Side-chain replacements in a nanobody designed against UPF0434 protein BRADO0313

Target, the bacterial UPF0434 protein BRADO0313: MNAPLERPANSVDPKLLEILVCPMTKGPLEYDAARQELISRSAKLAYPIRDGIPIMLPEEARKID

Starting nanobody (VHH): EVQLVESGGGVVQPGGSLRLSCVASRITLSDNLIAWYRQTPGNQRDWLATIADADRIVYADSVKGRFTVSRDNAKNTVYLQMNSLRPEDTALYYCRDFWKAYWGQGTLVTVSS

Co-folded model of the target and the binder:
Amino acid sequence: MNAPLERPANSVDPKLLEILVCPMTKGPLEYDAARQELISRSAKLAYPIRDGIPIMLPEEARKID
Amino acid sequence: EVQLVESGGGVVQPGGSLRLSCVASRITLSDNLIAWYRQTPGNQRDWLATIADADRIVYADSVKGRFTVSRDNAKNTVYLQMNSLRPEDTALYYCRDFWKAYWGQGTLVTVSS
């Protein structure tokens, strides 16, 4: 079975996910597909993904305890 | 305030080439993640490529092998070299710093036979 040719609407290309880092810490990000967020554990922030586009602005991020 | 300005768009025939430029003011592009996106009418912006530190580059499958991203740190510029252009590449092209809030006006590429 070949890899899917289609992504779900608002998904982020896996190749883009591989290269993204947290703008505050340069640390790794975790992709939460259900919430459409990129989670920086080191910064305690969840950056939103809107219409498949990462919004990597701390002021737009959800704070994590 | 950082501004990114795209230029180099134009009208080309299928199979042609263009080089787009993304120039930044007030910030050094070499430390940031810079991506190229494009948008056609009625559709969302599509990711094309991202260049990171140490010239690490990733491409969307739709453009891999035809488009090449490069950076000239002395000119604070990121380029998108587009080869083997097709009518479906007709779009408004944007560069984006993932760490900034804005989209510029973009540069229009029209591929017309």
């Amino acid at each position: 079975m070949n890899a899917p040719l289609e992504r779900p609407a608002n998904s982020v290309d896996p190749k883009l996910l591989e290269i993204l880092v947290c703008p505050m810490t340069k640390g790794p990000l975790e992709y939460d597909a259900a919430r459409q967020e990129l989670i920086s554990r080191s910064a305690k922030l969840a950056y939103p993904i809107r219409d498949g586009i990462p919004i990597m602005l701390p002021e737009e991020a959800r704070k994590i305890d | 305030e950082v501004q990114l300005v795209e230029s180099g768009g134009g009208v080309v025939q299928p199979g042609g080439s263009l080089r787009l430029s993304c120039v930044a003011s007030r910030i050094t592009l070499s430390d940031n993640l810079i991506a190229w996106y494009r948008q056609t009418p009625g559709n969302q912006r599509d990711w094309l490529a991202t260049i990171a530190d140490a010239d690490r580059i990733v491409y969307a499958d739709s453009v891999k092998g035809r488009f090449t991203v490069s950076r000239d740190n002395a000119k604070n510029t990121v380029y998108l070299q587009m080869n083997s252009l097709r009518p479906e590449d007709t779009a408004l092209y944007y560069c984006r710093d993932f760490w900034k809030a804005y989209w510029g006006q973009g540069t229009l590429v029209t591929v017309s036979s």

The site on the target comprises the helical residues K15, L16, E18 and I19 and loop segments that include D13, L20 to P23, K26, D51 to P54, M56 and L57. It is largely hydrophobic, with scattered charges. The nanobody's CDR2 and framework W47 meet the helix, while its D61 forms a salt bridge with target K15. From CDR3, F98 lies against target L16, L20 and P54, and W99 against target P23 and K26.

All structures and binding effects described here come from a computer model, not from laboratory measurement. Residues are numbered sequentially along each chain, not by an antibody scheme. Every step alters the nanobody and is compared with the running best, initially the starting design; replacements are carried forward only when predicted affinity increases.

Step 1. A52->L and V58->I, both in CDR2, are predicted to weaken binding. The larger side chains reach no new partners: both still touch target I19, and I58 retains target K15. Binder R56 loses I19, suggesting that the added bulk crowds this face of the helix.

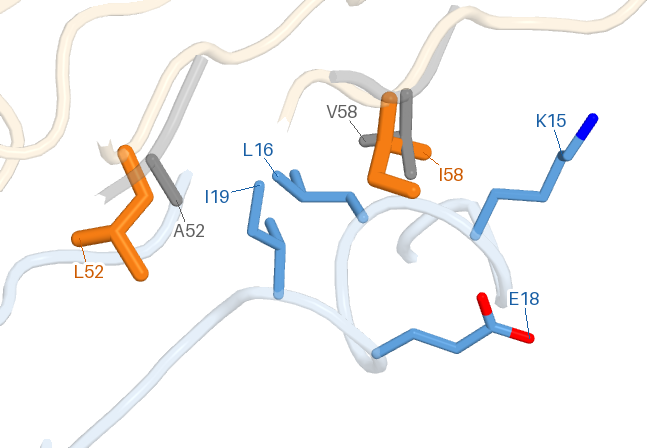
V58->I and A52->L beside target K15, L16, E18 and I19, with old side chains in gray, new ones in orange and target residues in blue. Here and below, any dashes link polar atoms that lie close in one sampled model; the description keeps to bonds found in a majority of the models.

Step 2. With T50->L and R56->K in CDR2, predicted affinity decreases. L50 keeps target L16 and I19, K56 keeps I19, and binder Y59 gains a backbone hydrogen bond to target K15. These contacts do not explain the decrease.

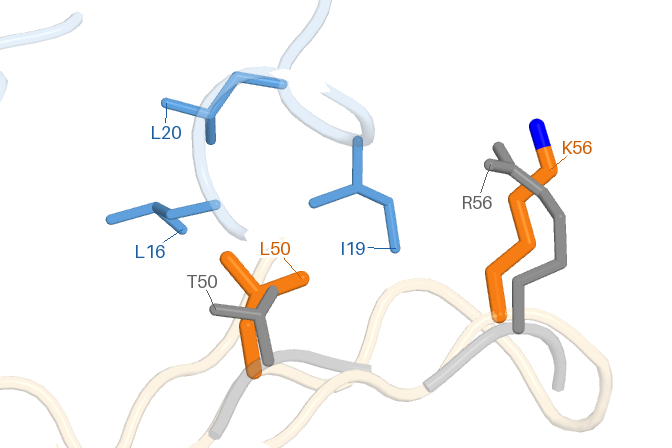
T50->L and R56->K with target L16, I19 and L20.

Step 3. Pairing R56->S with R96->S in CDR3 is predicted to weaken binding. S56 only grazes target I19, and S96 gives up arginine's marginal contact with target I53, P54 and I55. Serine is probably too short to cover these hydrophobic surfaces, although binder A101 now meets target L57.

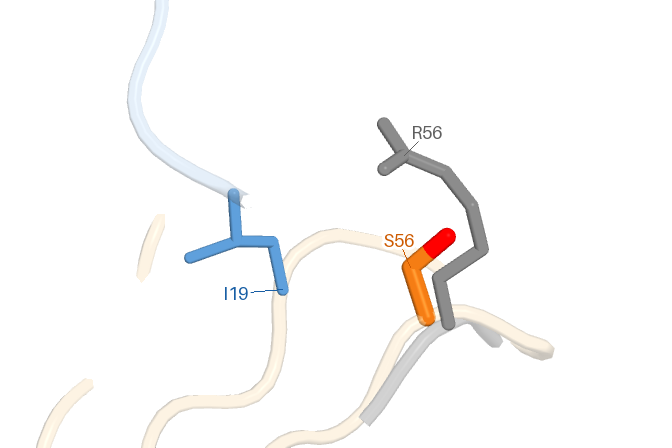
R56->S near target I19.

Step 4. Predicted affinity decreases with L33->I in CDR1 plus F98->G and W99->Y in CDR3. I33 stays on target L20, and Y99 keeps target P23 while exchanging K26 for M56. G98 retains only a trace of contact with target P54, so the missing ring over L16 and L20 is a likely cost.

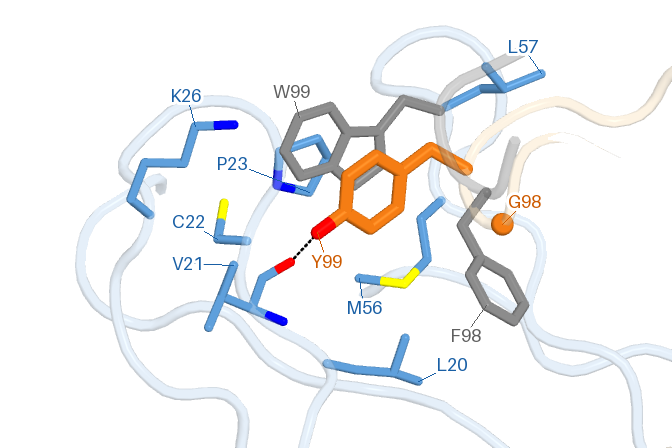
W99->Y and F98->G with target L20 to P23, K26, M56 and L57.

Step 5. The CDR2 replacements R56->P and Y59->S are predicted to weaken binding. S59 makes a backbone hydrogen bond to target K15, but P56 no longer holds target I19. Proline may both leave that residue exposed and constrain the loop.

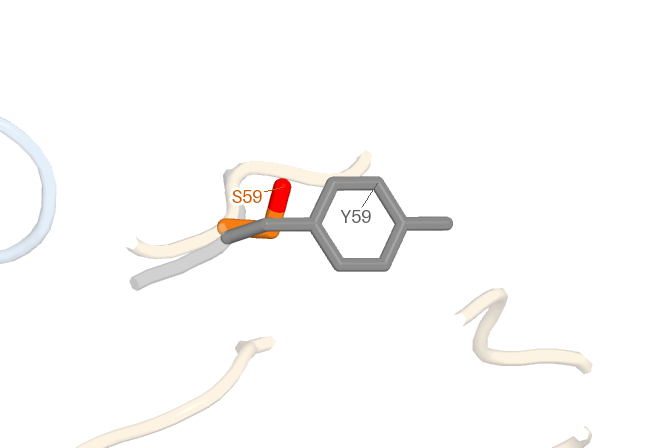
Y59->S, with no target residue near enough to be drawn.

Step 6. Combining D31->Y in CDR1 with A52->Y and W99->G decreases predicted affinity. Y31 reaches target V21, P23 and M56, Y52 stays on target I19, and binder F98 gains a backbone hydrogen bond with M56. G99, however, abandons target P23 and K26, and a ring supplied from CDR1 may be a poor substitute.

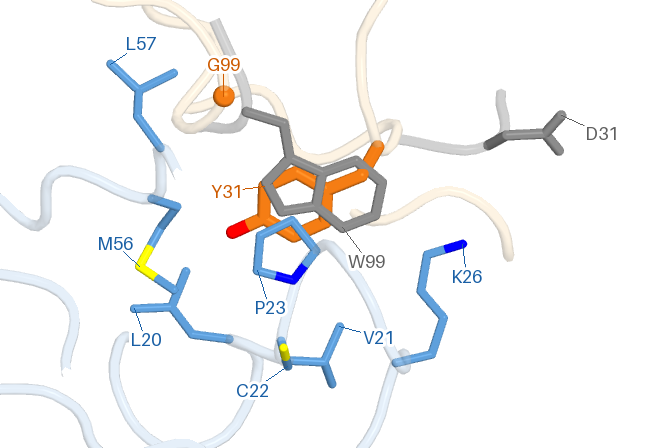
W99->G and D31->Y with target L20 to P23, K26, M56 and L57.

Step 7. A52->F, R56->V and V58->M together are predicted to weaken binding. All three hydrophobic side chains touch target I19, and M58 extends to target E18 while keeping K15. The contacts show no obvious defect, though crowding around the helix is again possible.

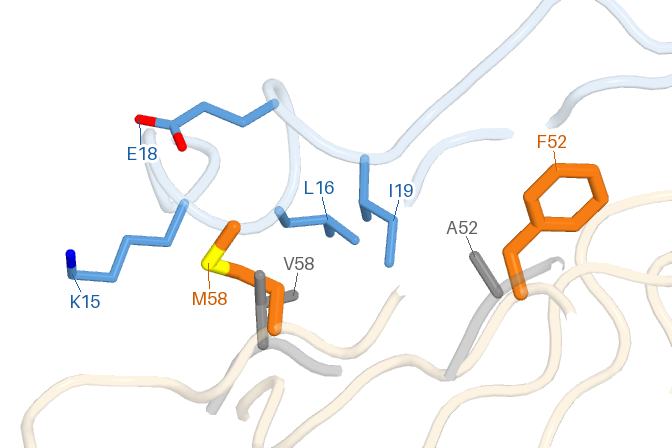
V58->M and A52->F beside target K15, L16, E18 and I19.

Step 8. R96->F and F98->Y, both in CDR3, are predicted to strengthen binding. F96 rests against target I53, which arginine only brushed. Y98 keeps target L16, L20 and P54 and adds M56, including a hydrogen bond between their backbones. Binder W99 also hydrogen-bonds to the backbone of target V21, and A101 meets target L57. An uncharged ring plausibly suits I53 better than arginine does, but the two effects cannot be separated. This design becomes the running best.

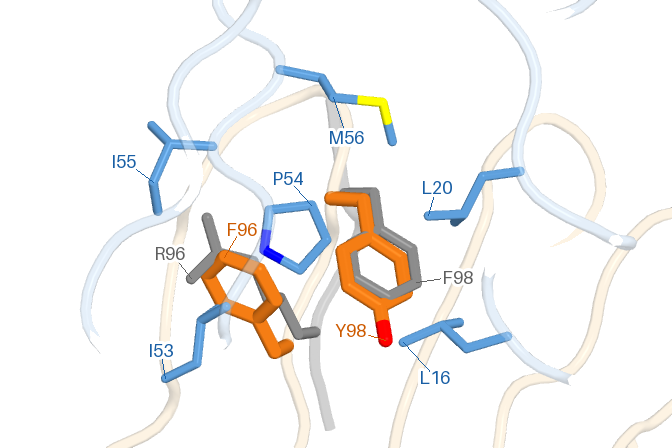
F98->Y and R96->F with target L16, L20 and I53 to M56.

Step 9. Predicted affinity decreases after L33->M and Y98->G. M33 preserves the contact with target L20, whereas G98 loses target L16, L20 and P54 and the hydrogen bond to M56. Binder W99 also loses its bond to target V21, suggesting that a side chain at 98 helps seat the whole loop.

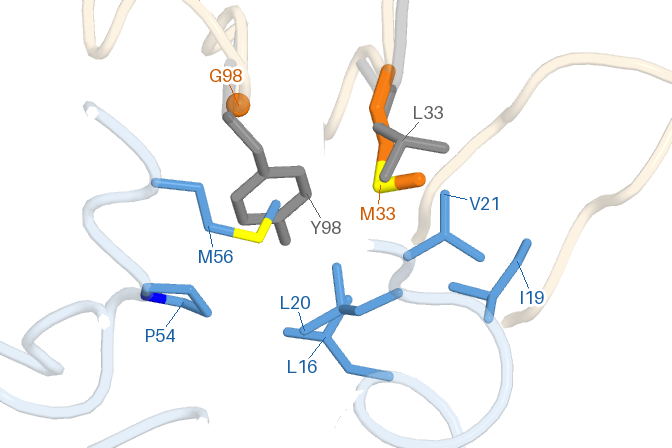
Y98->G and L33->M with target L16, I19, L20, V21, P54 and M56.

Step 10. R56->E, V58->F and the CDR3 replacement K100->F are predicted to weaken binding greatly. E56 leaves target I19, as does binder A52, and F58 keeps I19 but loses target K15. F100, like lysine, scarcely reaches target L57. A carboxylate near target E18 and a bulky ring against the helix may both be unfavorable.

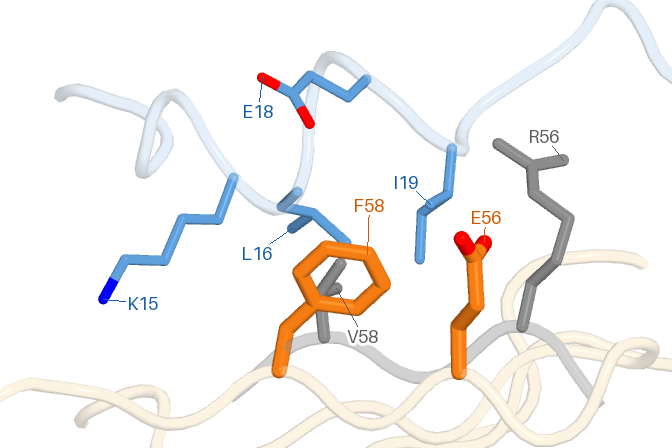
V58->F and R56->E beside target K15, L16, E18 and I19.

Step 11. With L33->V and F96->W, predicted affinity decreases. The shorter V33 almost loses target L20, while W96 spans target I53 and I55. Binder Y98 no longer lies against target M56, and W99 loses its hydrogen bond to target V21, so the larger ring may displace CDR3.

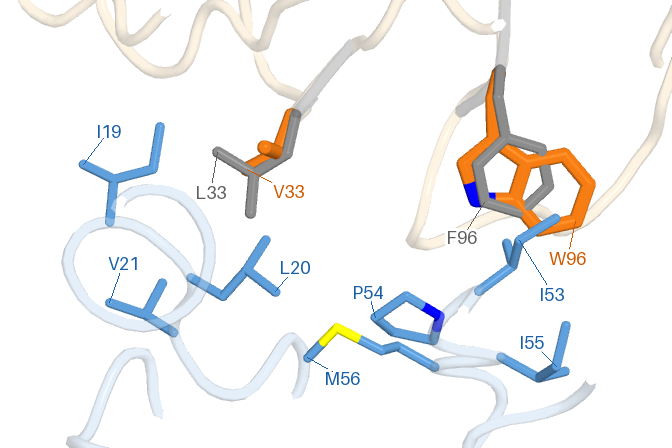
F96->W and L33->V with target I19 to V21 and I53 to M56.

Step 12. V58->A and W99->Y leave predicted affinity essentially unchanged. A58 still touches target K15 and I19, and binder W47 regains the K15 contact lost in step 8. Y99 keeps target P23, M56 and the hydrogen bond to V21, with less coverage of V21 and K26. Smaller side chains appear tolerable at both positions, but neither is carried forward from this step.

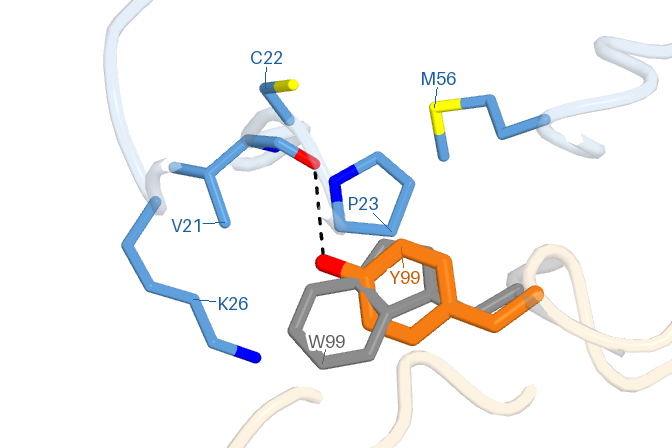
W99->Y with target V21, C22, P23, K26 and M56.

Step 13. Predicted affinity increases with N32->D in CDR1, V58->A and W99->F. F99 covers target P23, K26 and M56 without the hydrogen bond to V21, which therefore seems dispensable. A58 and W47 behave as in step 12, and binder R56 gains a hydrogen bond to the backbone of target I19. Neither residue at 32 makes lasting contact with the target. The advantage over step 12 could come from F99, an indirect effect of D32, or both. All three replacements enter the running best.

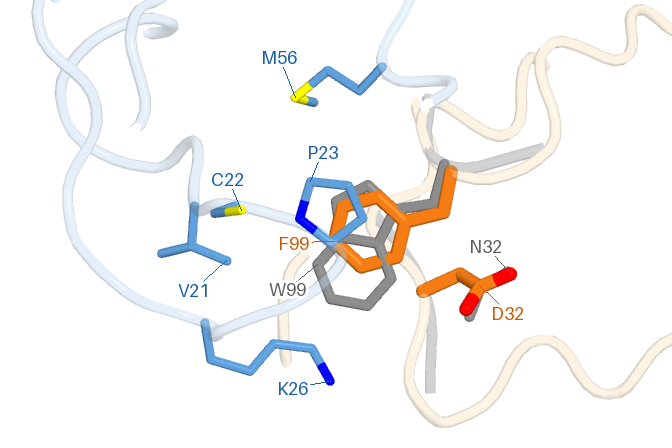
W99->F and N32->D with target V21, C22, P23, K26 and M56.

Step 14. Y59->L and Y98->W produce a large decrease in predicted affinity. L59 remains peripheral to target K15. W98 touches the same target residues as tyrosine but lacks the backbone hydrogen bond to M56. Binder T50 also loses target L16, and R56 its bond to target I19. The indole may be too large here and push CDR2 away, although L59 could contribute.

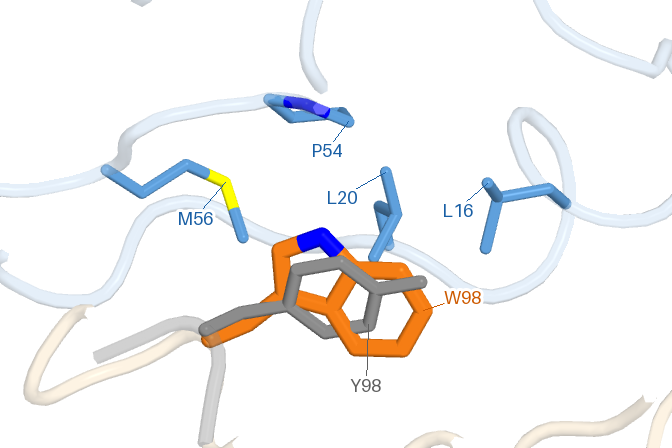
Y98->W with target L16, L20, P54 and M56.

Step 15. T50->I with Y98->I is predicted to strengthen binding. I50 presents a fully nonpolar side chain to target L16 and I19 while keeping threonine's branched shape, which leucine in step 2 lacked. I98 touches only target L20 and M56, without the backbone hydrogen bond, and binder F99 shifts from M56 to target V21. The improvement may reflect a better hydrophobic fit rather than broader contact. Both replacements join the running best.

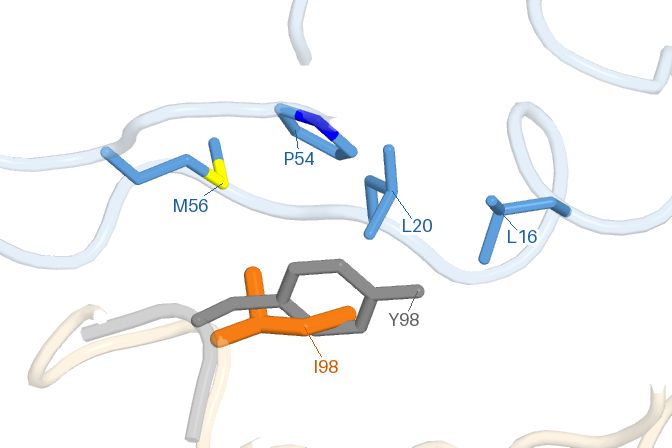
Y98->I with target L16, L20, P54 and M56.

Step 16. F96->D and I98->F are predicted to weaken binding sharply. F98 recovers target L16 and P54, but D96 loses target I53, which binder R45 now touches. Since phenylalanine at 98 was present from the start, the likelier cause is the exchange of a ring for a carboxylate beside hydrophobic I53.

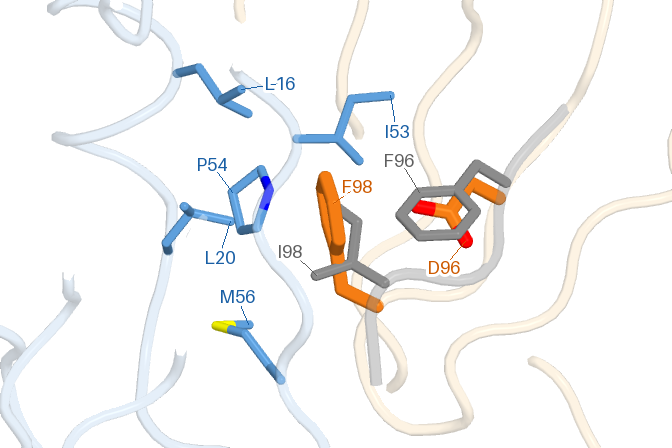
I98->F and F96->D with target L16, L20, I53, P54 and M56.

Step 17. Predicted affinity decreases when L33->A accompanies R56->N. A33 cannot reach target L20, and N56 touches target I19 without bonding to its backbone. Binder F99 also loses target V21 and K26. Both new side chains are probably too short for their roles.

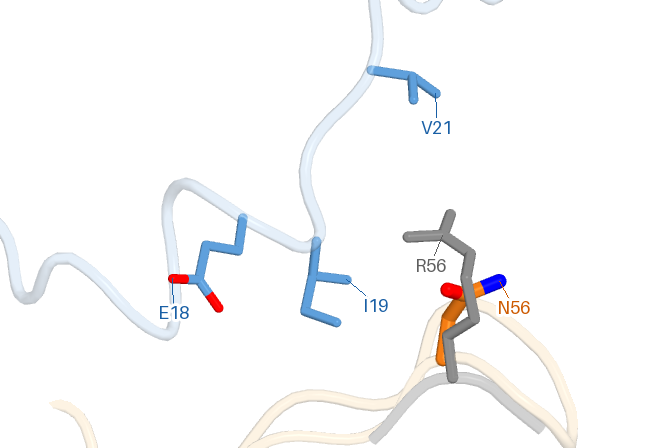
R56->N with target E18, I19 and V21.

Step 18. I50->P, A58->R and I98->E bring a steep decrease in predicted affinity. R58 forms a salt bridge with target E18 but loses K15, and P50 retains target L16 and I19. E98 leaves target L20 and only skims P54 and M56. A charge in this nonpolar patch, and a proline that may distort its strand, plausibly outweigh the salt bridge.

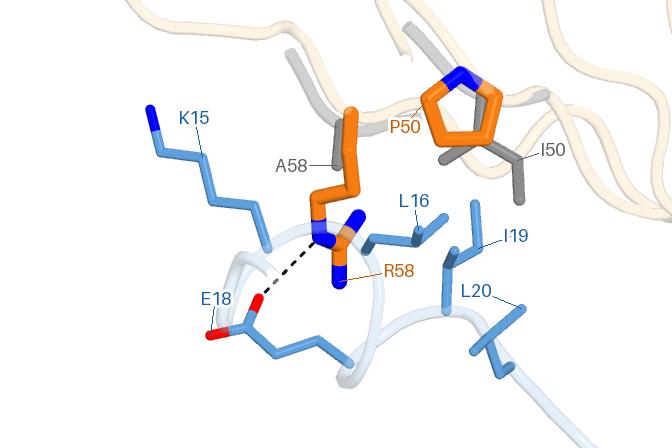
A58->R and I50->P beside target K15, L16, E18, I19 and L20.

Step 19. I57->T in CDR2, with K100->R and A101->M in CDR3, is predicted to weaken binding substantially. T57 and R100 remain marginal to target I19 and L57, respectively. M101 adds target I55 to its L57 contact, while binder Y37 loses target I53. Methionine may disturb the packing near I53, but the contacts do not account for so large a loss.

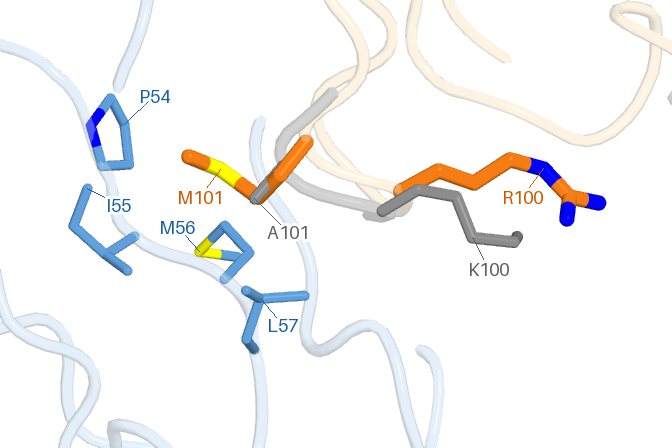
A101->M and K100->R with target P54, I55, M56 and L57.

The best design overall is that of step 15, which differs from the start by N32->D, T50->I, V58->A, R96->F, F98->I and W99->F. Its predicted affinity is much higher than the starting design's, and its interface is modelled with confidence.

Final nanobody: EVQLVESGGGVVQPGGSLRLSCVASRITLSDDLIAWYRQTPGNQRDWLAIIADADRIAYADSVKGRFTVSRDNAKNTVYLQMNSLRPEDTALYYCFDIFKAYWGQGTLVTVSS

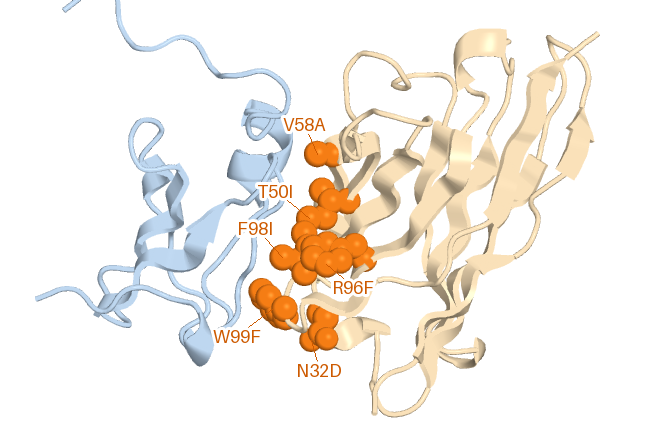
The final complex, with the target in pale blue, the nanobody in pale orange and side chains that differ from the start as orange spheres.

The predictions favor a binder that covers this target's hydrophobic surface with side chains of matched size, though no replacement was tested alone. On the target helix, they favor a branched nonpolar I50 against L16 and I19, small residues at 52 and 58, and R56 reaching the I19 backbone, with framework W47 and D61 engaging target K15. Over the target loops, they favor L33 on L20, F96 with Y37 and W103 around I53, a medium-sized hydrophobic residue at 98 against L20 and M56, an aromatic ring at 99 over P23, and a small A101 beside L57.

The predictions disfavor glycine at 98 or 99, acidic residues at 56, 96 or 98, tryptophan at 96 or 98, proline at 50 or 56, and extra bulk at 52, 58 or 101. An added contact, hydrogen bond or salt bridge does not reliably raise predicted affinity, particularly when hydrophobic packing is lost elsewhere.